# Side-chain preferences of a minibinder against a YCII-related protein

## The starting interface

The starting design was an 87-residue minibinder whose first two helices lay against a YCII-related domain-containing protein from Actinomycetes. All structures and effects on binding described here were computed rather than measured, and may be mistaken.

Target sequence: MYVILIDYTSELEDIDSALDAHGIWLNENYAAGRFLASGRREPRTGGVILAANRPREEIEAAVAKDPFALRGLAKHAIVEFHPSRVADDSLAKLFGD

Starting binder sequence: SSLEERRFRYAIKAAQYYASEIFRELGEGRESWEIAYDYYRELLSQFLTEEELEEMERIFEESESAEELLERMREFLARALEEFANR

Predicted starting complex, target first:
């Protein structure tokens, strides 16, 4: 599984100008089952995406197509991890365990 | 399941957005029509039955404008989603 960390490197005005396209990119990746959850950071310095257990190359290719990445508005870090403990069985199924 | 239904909803939103943007940016010529069709098929084929895929093709063949196409696709996909939710 993956945690994708998005750090804004541009003014919020530029980020806001790409929000609609970024939202559609999120929808595409939810539809594909690549993304499980996402949200804005607090304070508003970026975002976090929880990605499913897919080949790393698939997640890297998806991240490269983020409008924030294509327009040079943010930096993305992809952290891979292997869940060893979960709160309940429904989460274990969702995480591929 | 509600997860698969939610994925279908996301696919519909993405396909409608990309098709609308293609027509806005490139006009309504043959190339734009083909690009829009490819987006709908790529994003939606995993959720549609064979019969529904054939209906989507008819909508593309019969529609005479981007406005008509986008509206007919919206109505078709709303019905397809409702039927998907009942499976």
């Amino acid at each position: 599984m993956y945690v994708i960390l998005i750090d804004y490197t541009s003014e919020l005005e530029d980020i806001d100008s790409a929000l609609d396209a970024h939202g559609i990119w999120l929808n595409e990746n939810y539809a594909a089952g690549r993304f499980l959850a996402s949200g804005r950071r607090e304070p508003r310095t970026g975002g976090v995406i929880l990605a499913a257990n897919r080949p790393r190359e698939e997640i890297e290719a998806a991240v490269a197509k983020d409008p924030f990445a294509l327009r040079g508005l943010a930096k993305h870090a992809i952290v891979e991890f292997h869940p060893s403990r979960v709160a309940d069985d429904s989460l274990a199924k969702l995480f591929g365990d | 399941s509600s997860l698969e239904e939610r994925r279908f909803r996301y696919a519909i939103k993405a396909a409608q957005y990309y098709a609308s943007e293609i027509f806005r940016e490139l006009g309504e010529g043959r190339e734009s029509w083909e690009i829009a069709y490819d987006y709908y098929r790529e994003l939606l084929s995993q959720f549609l039955t064979e019969e529904e895929l054939e209906e989507m093709e008819r909508i593309f063949e019969e529609s005479e404008s981007a406005e008509e196409l986008l509206e007919r696709m919206r109505e078709f996909l709303a019905r397809a989603l409702e039927e998907f939710a009942n499976r």

Helix 1 of the binder made most of the contacts, following a helical stretch of the target. Binder Arg7 rested on target Ala31 and hydrogen-bonded to its backbone, while Tyr10 lay across target Asn27, Tyr30 and Ala31. Binder Tyr17 and Tyr18 covered target Ile24. Target Glu28 accepted a hydrogen bond from Tyr18 and touched binder Ala14 and, on helix 2, Leu43.

Each mutant was made from the best design up to that point, called the baseline, and compared with it. Mutation names always refer to the binder.

## The surface around target Ile24 and Glu28

L43F reduced predicted binding. Leucine had rested against target Glu28, but with phenylalanine no reliable binding pose emerged. The larger, more rigid ring may have been difficult to accommodate where helix 2 met the target, and Leu43 was retained.

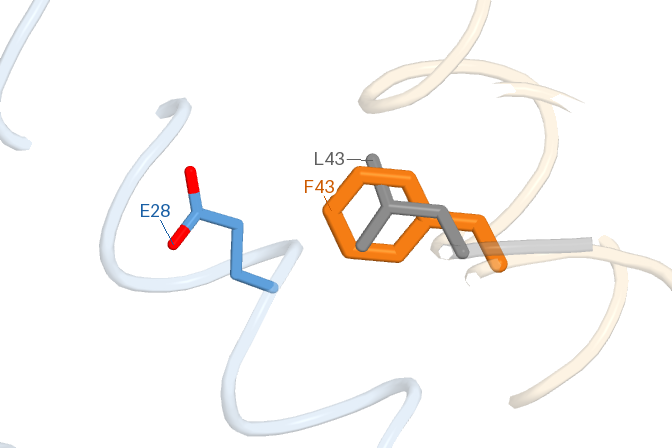
L43F beside target Glu28, with the old side chain in gray, the new one in orange and target residues in blue. The close-ups each come from a single predicted structure, whose polar contacts are dashed; only those that persist from model to model count as bonds in the text.

The double mutant Y17R/Y18K scored above the starting design and became the baseline. Arg17 lay on target Ile24 as the tyrosine had, whereas Lys18 only grazed it and lacked the old hydrogen bond to target Glu28. Binder Tyr39 now supplied a hydrogen bond to Glu28, while Ala14 gained contact with target Asn27 and Leu3 with target Leu94. Removing two bulky rings may have let the helices settle differently, although the contributions of the two mutations could not be separated.

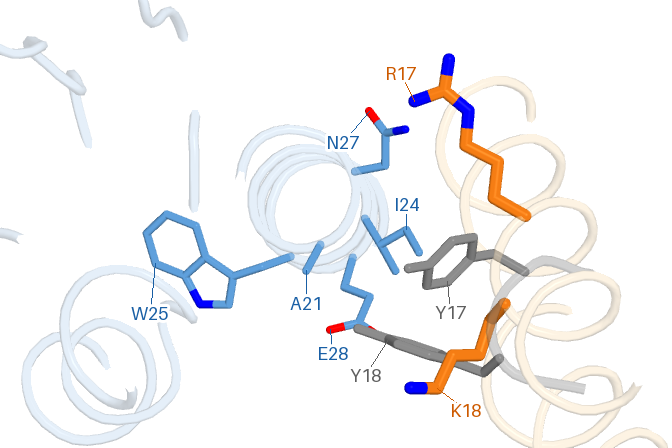
Y17R and Y18K with target Ala21, Ile24, Trp25, Asn27 and Glu28.

## Binder helix 1 and its surroundings

Y10K was predicted to be strongly deleterious. The tyrosine had spanned target Asn27, Tyr30 and Ala31, and the lysine mutant could not be placed on the target with confidence. A narrow, charged side chain was probably a poor substitute for a flat ring covering three residues.

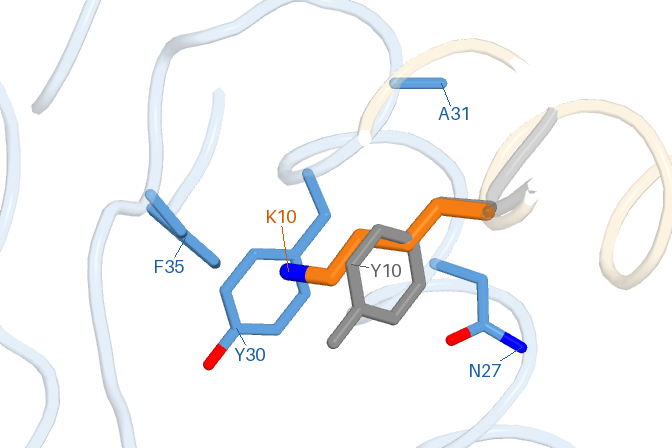
Y10K laid onto the baseline pose, with target Asn27, Tyr30, Ala31 and Phe35.

E21K left predicted binding essentially unchanged and was not adopted. Glutamate had only brushed target Ile24, and lysine made similarly faint contact with Ile24 and Asp20. Reversing the charge near an aspartate might have been expected to help, but no salt bridge appeared.

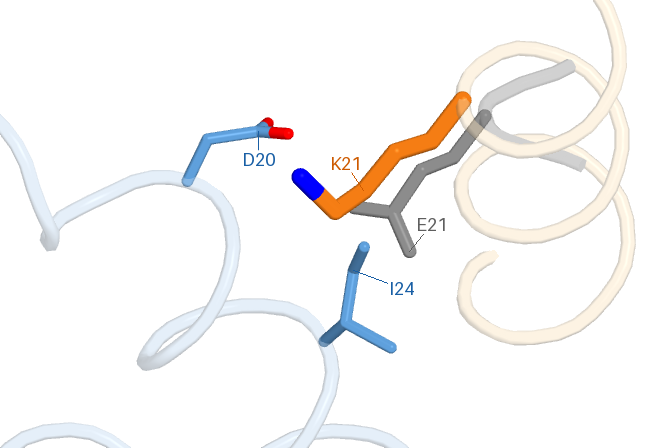
E21K near target Asp20 and Ile24.

With Y10N, predicted affinity fell sharply. The ring's contacts with target Asn27, Tyr30 and Ala31 again gave way to an uncertain pose. Since asparagine is uncharged, the two mutants together suggested that the loss of a broad side chain mattered more than the introduction of charge.

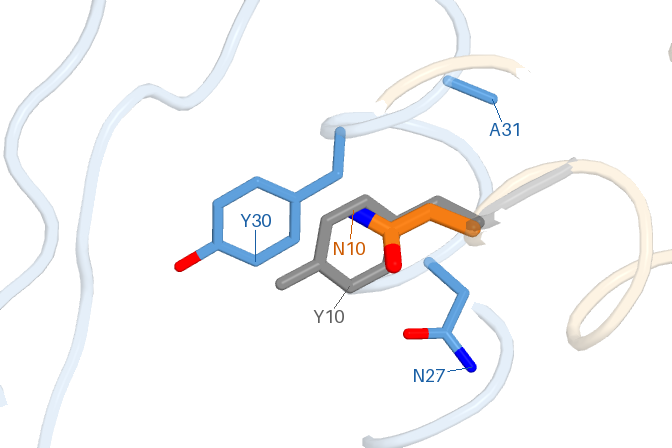
Y10N superimposed on the baseline pose, with target Asn27, Tyr30 and Ala31.

Y10W also scored below the baseline, though less severely. Tryptophan kept all three of the tyrosine's contacts, and binder Arg17 additionally reached target Gly23. An aromatic ring thus appeared sufficient to preserve the pose. The contacts did not explain the remaining deficit, which may have reflected the different shape of the indole, and Tyr10 stayed.

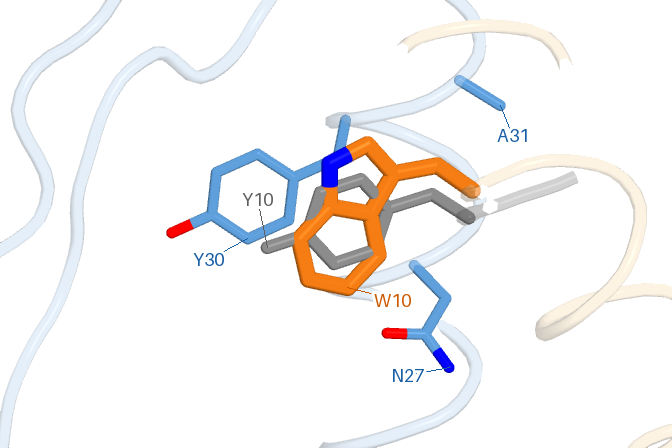
Y10W against target Asn27, Tyr30 and Ala31.

Together, G29T and F47Y were predicted to destabilize the complex. Binder position 29, in a loop, had no persistent contact with the target as either residue. On helix 2, Phe47 had scarcely reached target Ala31, whereas the hydroxyl of Tyr47 hydrogen-bonded to its backbone, and binder Arg7 lost its own bond there. One donor had in effect replaced another. The cost could have come from that exchange or from threonine constraining the loop, and neither mutation was kept.

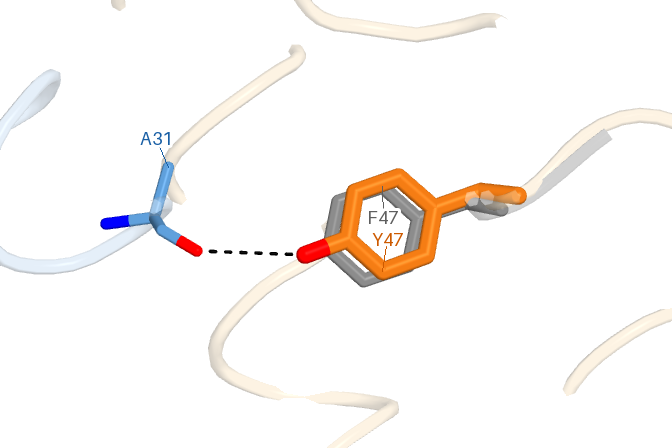
F47Y, from the G29T/F47Y mutant, beside target Ala31.

E21M improved predicted binding and was carried forward. Where glutamate had made marginal contact, methionine packed against target Ile24, and binder Lys18 also closed onto that residue. Given that lysine at position 21 had changed little, the gain probably came from covering the isoleucine with a flexible, nonpolar side chain, more than from removing a negative charge.

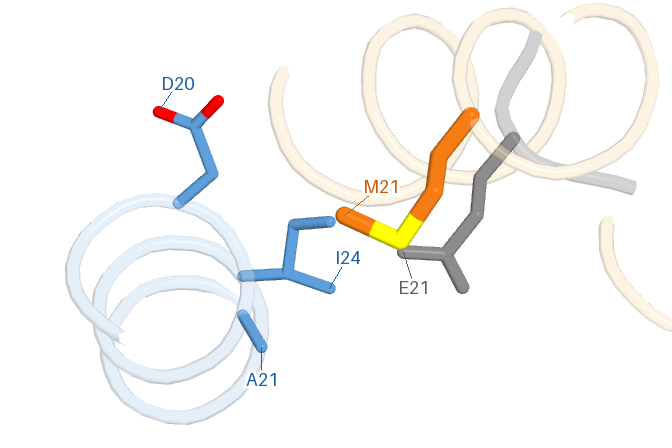
E21M with target Asp20, Ala21 and Ile24.

Predicted affinity rose again with R17Q, which entered the baseline. In the preceding design, Arg17 had formed a salt bridge with target Asp20 while lying on Ile24. Glutamine gave up the salt bridge, kept the Ile24 contact and hydrogen-bonded to target Asn27. Exposed salt bridges often contribute little because water competes for both charges, so the shorter, neutral side chain may have fitted better at little cost.

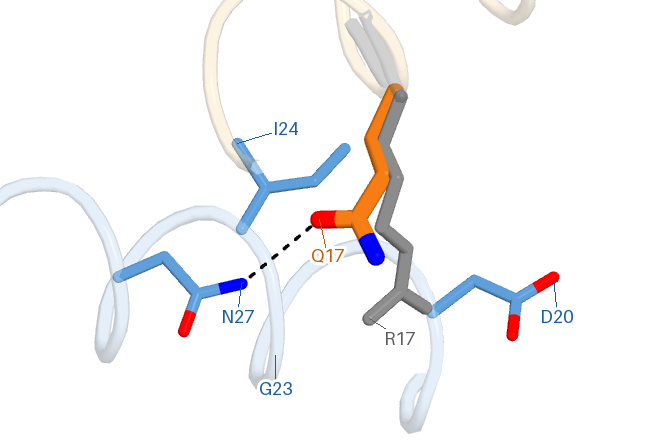
R17Q with target Asp20, Gly23, Ile24 and Asn27.

## Contacts along the target from Asp20 to Gly33

R7N was predicted to be neutral, and the arginine was retained. In this baseline, Arg7 touched target Ala31 and Gly33 and hydrogen-bonded to the Ala31 backbone. Asparagine preserved only the packing against Ala31, which implied that the hydrogen bond and the longer reach were dispensable.

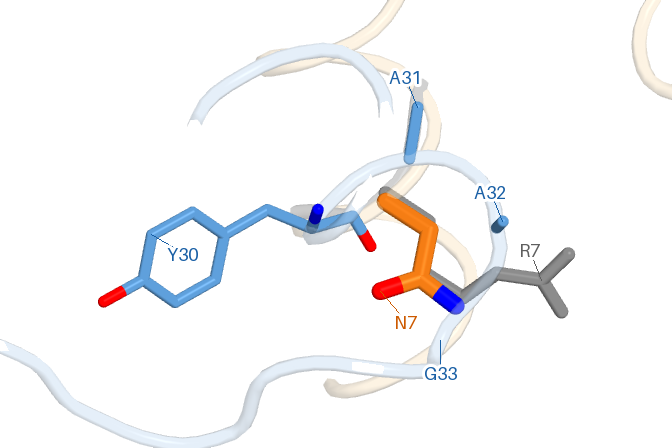
R7N beside target Tyr30, Ala31, Ala32 and Gly33.

Y39W greatly reduced predicted binding. From helix 2, Tyr39 had both leaned on target Glu28 and hydrogen-bonded to it, whereas tryptophan hardly touched it. Binder Lys18 formed a salt bridge with Glu28 in the mutant, but this did not make up the loss. The tyrosine probably placed its hydroxyl next to the carboxylate in a geometry that the bulkier indole could not reproduce.

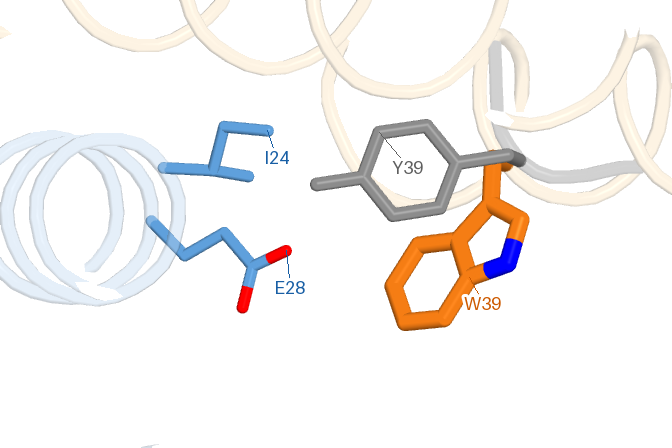
Y39W near target Ile24 and Glu28.

The Q17F mutant scored far below the baseline. Phenylalanine remained on target Ile24 and added contact with Asp20, but lost the hydrogen bond to Asn27. Arginine had been tolerated without that bond, so its loss was unlikely to be the whole explanation. A rigid, nonpolar ring beside the Asp20 carboxylate may have hindered its hydration or kept the helix from seating well.

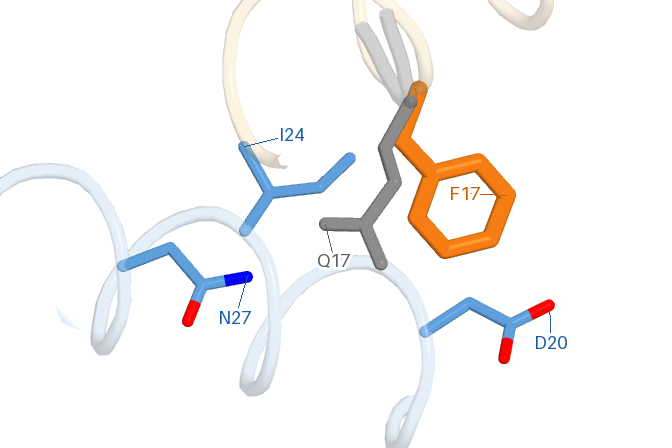
Q17F with target Asp20, Ile24 and Asn27.

## The periphery of the interface

Q16L was predicted to stabilize the complex and was incorporated into the baseline. Neither glutamine nor leucine at this helix 1 position made lasting contact with the target, and the only change at the interface was that binder Ala14 no longer touched target Glu28. The contacts did not account for the gain, although leucine may have steadied the binder's own helix.

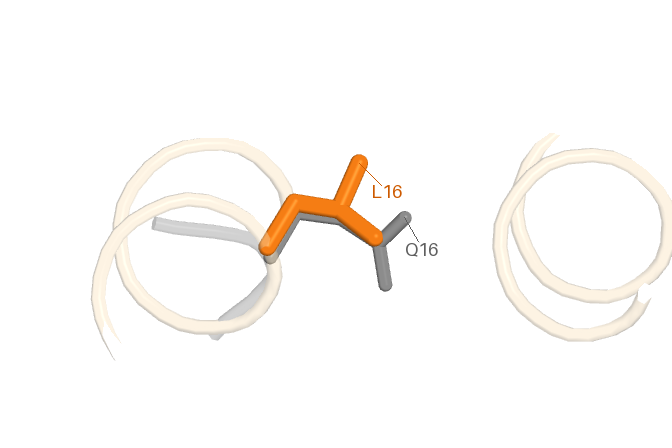
Q16L, with no target residue close enough to be drawn.

The combination of R6N and A36V was predicted to be beneficial, and both mutations were kept. Position 6 on helix 1 and position 36 on helix 2 lacked consistent target contacts before and after the change. Any effect was presumably indirect, perhaps through the binder's internal packing or charge, and could not be assigned to either mutation alone.

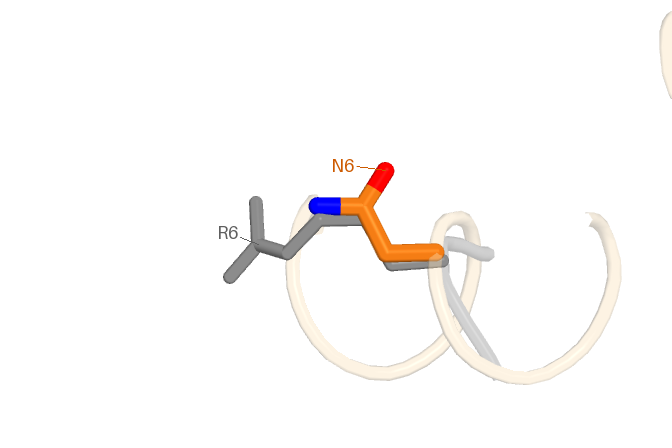
R6N, from the R6N/A36V mutant, with no target residue near enough to appear.

## The neighborhood of target Ala31

Q46M made no appreciable difference to predicted binding and was set aside. Glutamine and methionine alike only skimmed target Ala31 from helix 2. Binder Arg7 lost its hydrogen bond to the Ala31 backbone without an evident penalty, in agreement with the result for R7N.

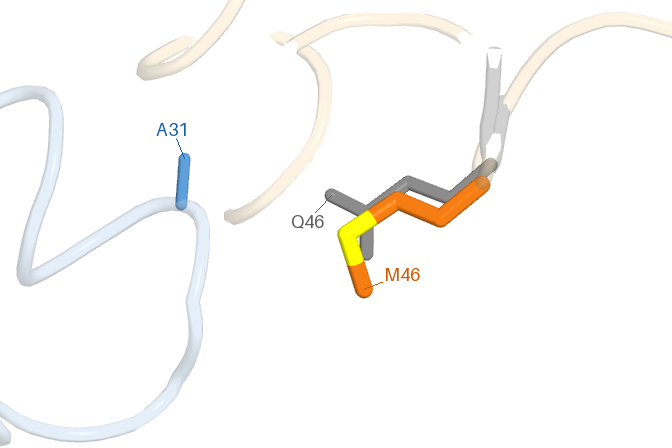
Q46M near target Ala31.

R7L lowered predicted affinity, so Arg7 remained. Leucine packed against target Ala31 and Gly33 but could not form the arginine's backbone hydrogen bond. Because asparagine had also lacked this bond and was neutral, the missing bond was an insufficient explanation. The site may instead have preferred a polar side chain, which would be more compatible with water and exposed backbone groups.

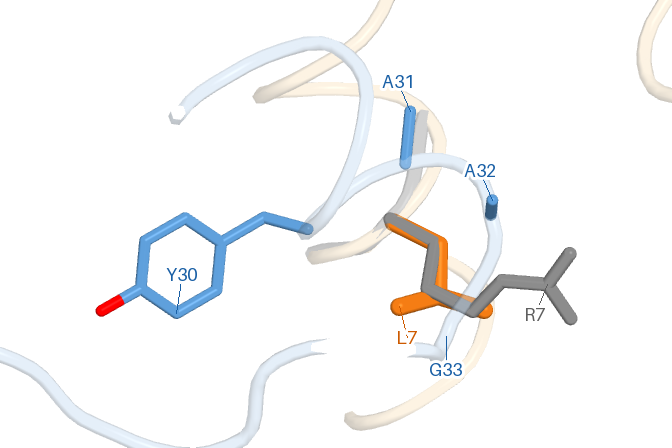
R7L beside target Tyr30, Ala31, Ala32 and Gly33.

## The surface between target Gly23 and Glu28

Q17M scored level with the baseline and did not replace it. Methionine lay on target Gly23 and Ile24, forgoing the glutamine's hydrogen bond to Asn27. The extra packing may have offset that loss. Set against phenylalanine, the result suggested that position 17 could accept a nonpolar residue provided it was slender and flexible.

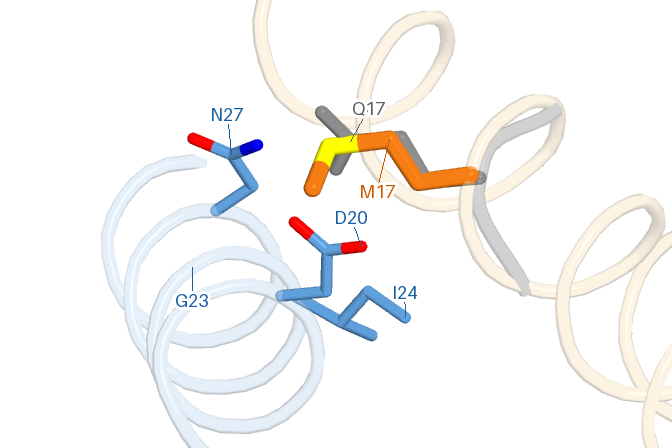
Q17M with target Asp20, Gly23, Ile24 and Asn27.

A14I and Q17L in combination were predicted to destabilize the complex severely, and both were discarded. Ala14 had sat against target Asn27, with Gln17 bonded to the same residue and resting on Ile24, but the mutant yielded no dependable pose. Isoleucine may have been too large for the close approach that alanine allowed, or branched leucine may have fitted poorly at position 17. Neither was tested alone.

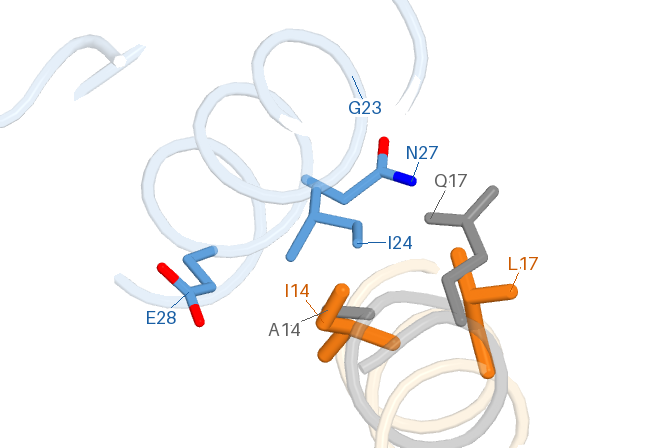
A14I and Q17L with target Gly23, Ile24, Asn27 and Glu28.

## The resulting design and the target's preferences

The best design carried R6N, Q16L, Y17Q, Y18K, E21M and A36V. Its predicted binding was greatly improved over the start, and its interface was modelled with confidence.

Final binder sequence: SSLEENRFRYAIKAALQKASMIFRELGEGRESWEIVYDYYRELLSQFLTEEELEEMERIFEESESAEELLERMREFLARALEEFANR

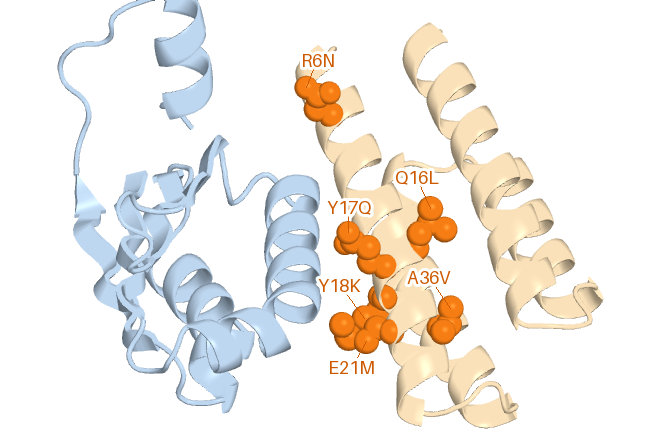
The whole final complex, with the target in pale blue, the binder in pale orange and side chains that differ from the start as orange spheres.

The predictions favored a binder that laid helix 1 along the target from Asp20 to Ala31, with binder Leu3 reaching target Leu94. Two binder tyrosines appeared central: Tyr10 as a flat cover for target Asn27, Tyr30 and Ala31, and Tyr39 as a hydrogen-bond donor to target Glu28. Target Ile24 was best covered by flexible side chains, namely binder Gln17, Lys18 and Met21, the last also touching target Asp20 and Ala21. Glutamine at position 17 bonded to target Asn27, though methionine served about as well. Binder position 7 preferred a polar residue beside target Ala31, and position 14 was probably safest left small.

The predictions disfavored non-aromatic polar residues at binder position 10, tryptophan in place of either key tyrosine, phenylalanine at 17 or 43, leucine at 7, and the pairing of branched residues at 14 and 17. New salt bridges or backbone hydrogen bonds did not by themselves ensure better predicted binding. This target appeared to reward side chains that matched its shape, with further gains coming from binder positions outside the contact surface.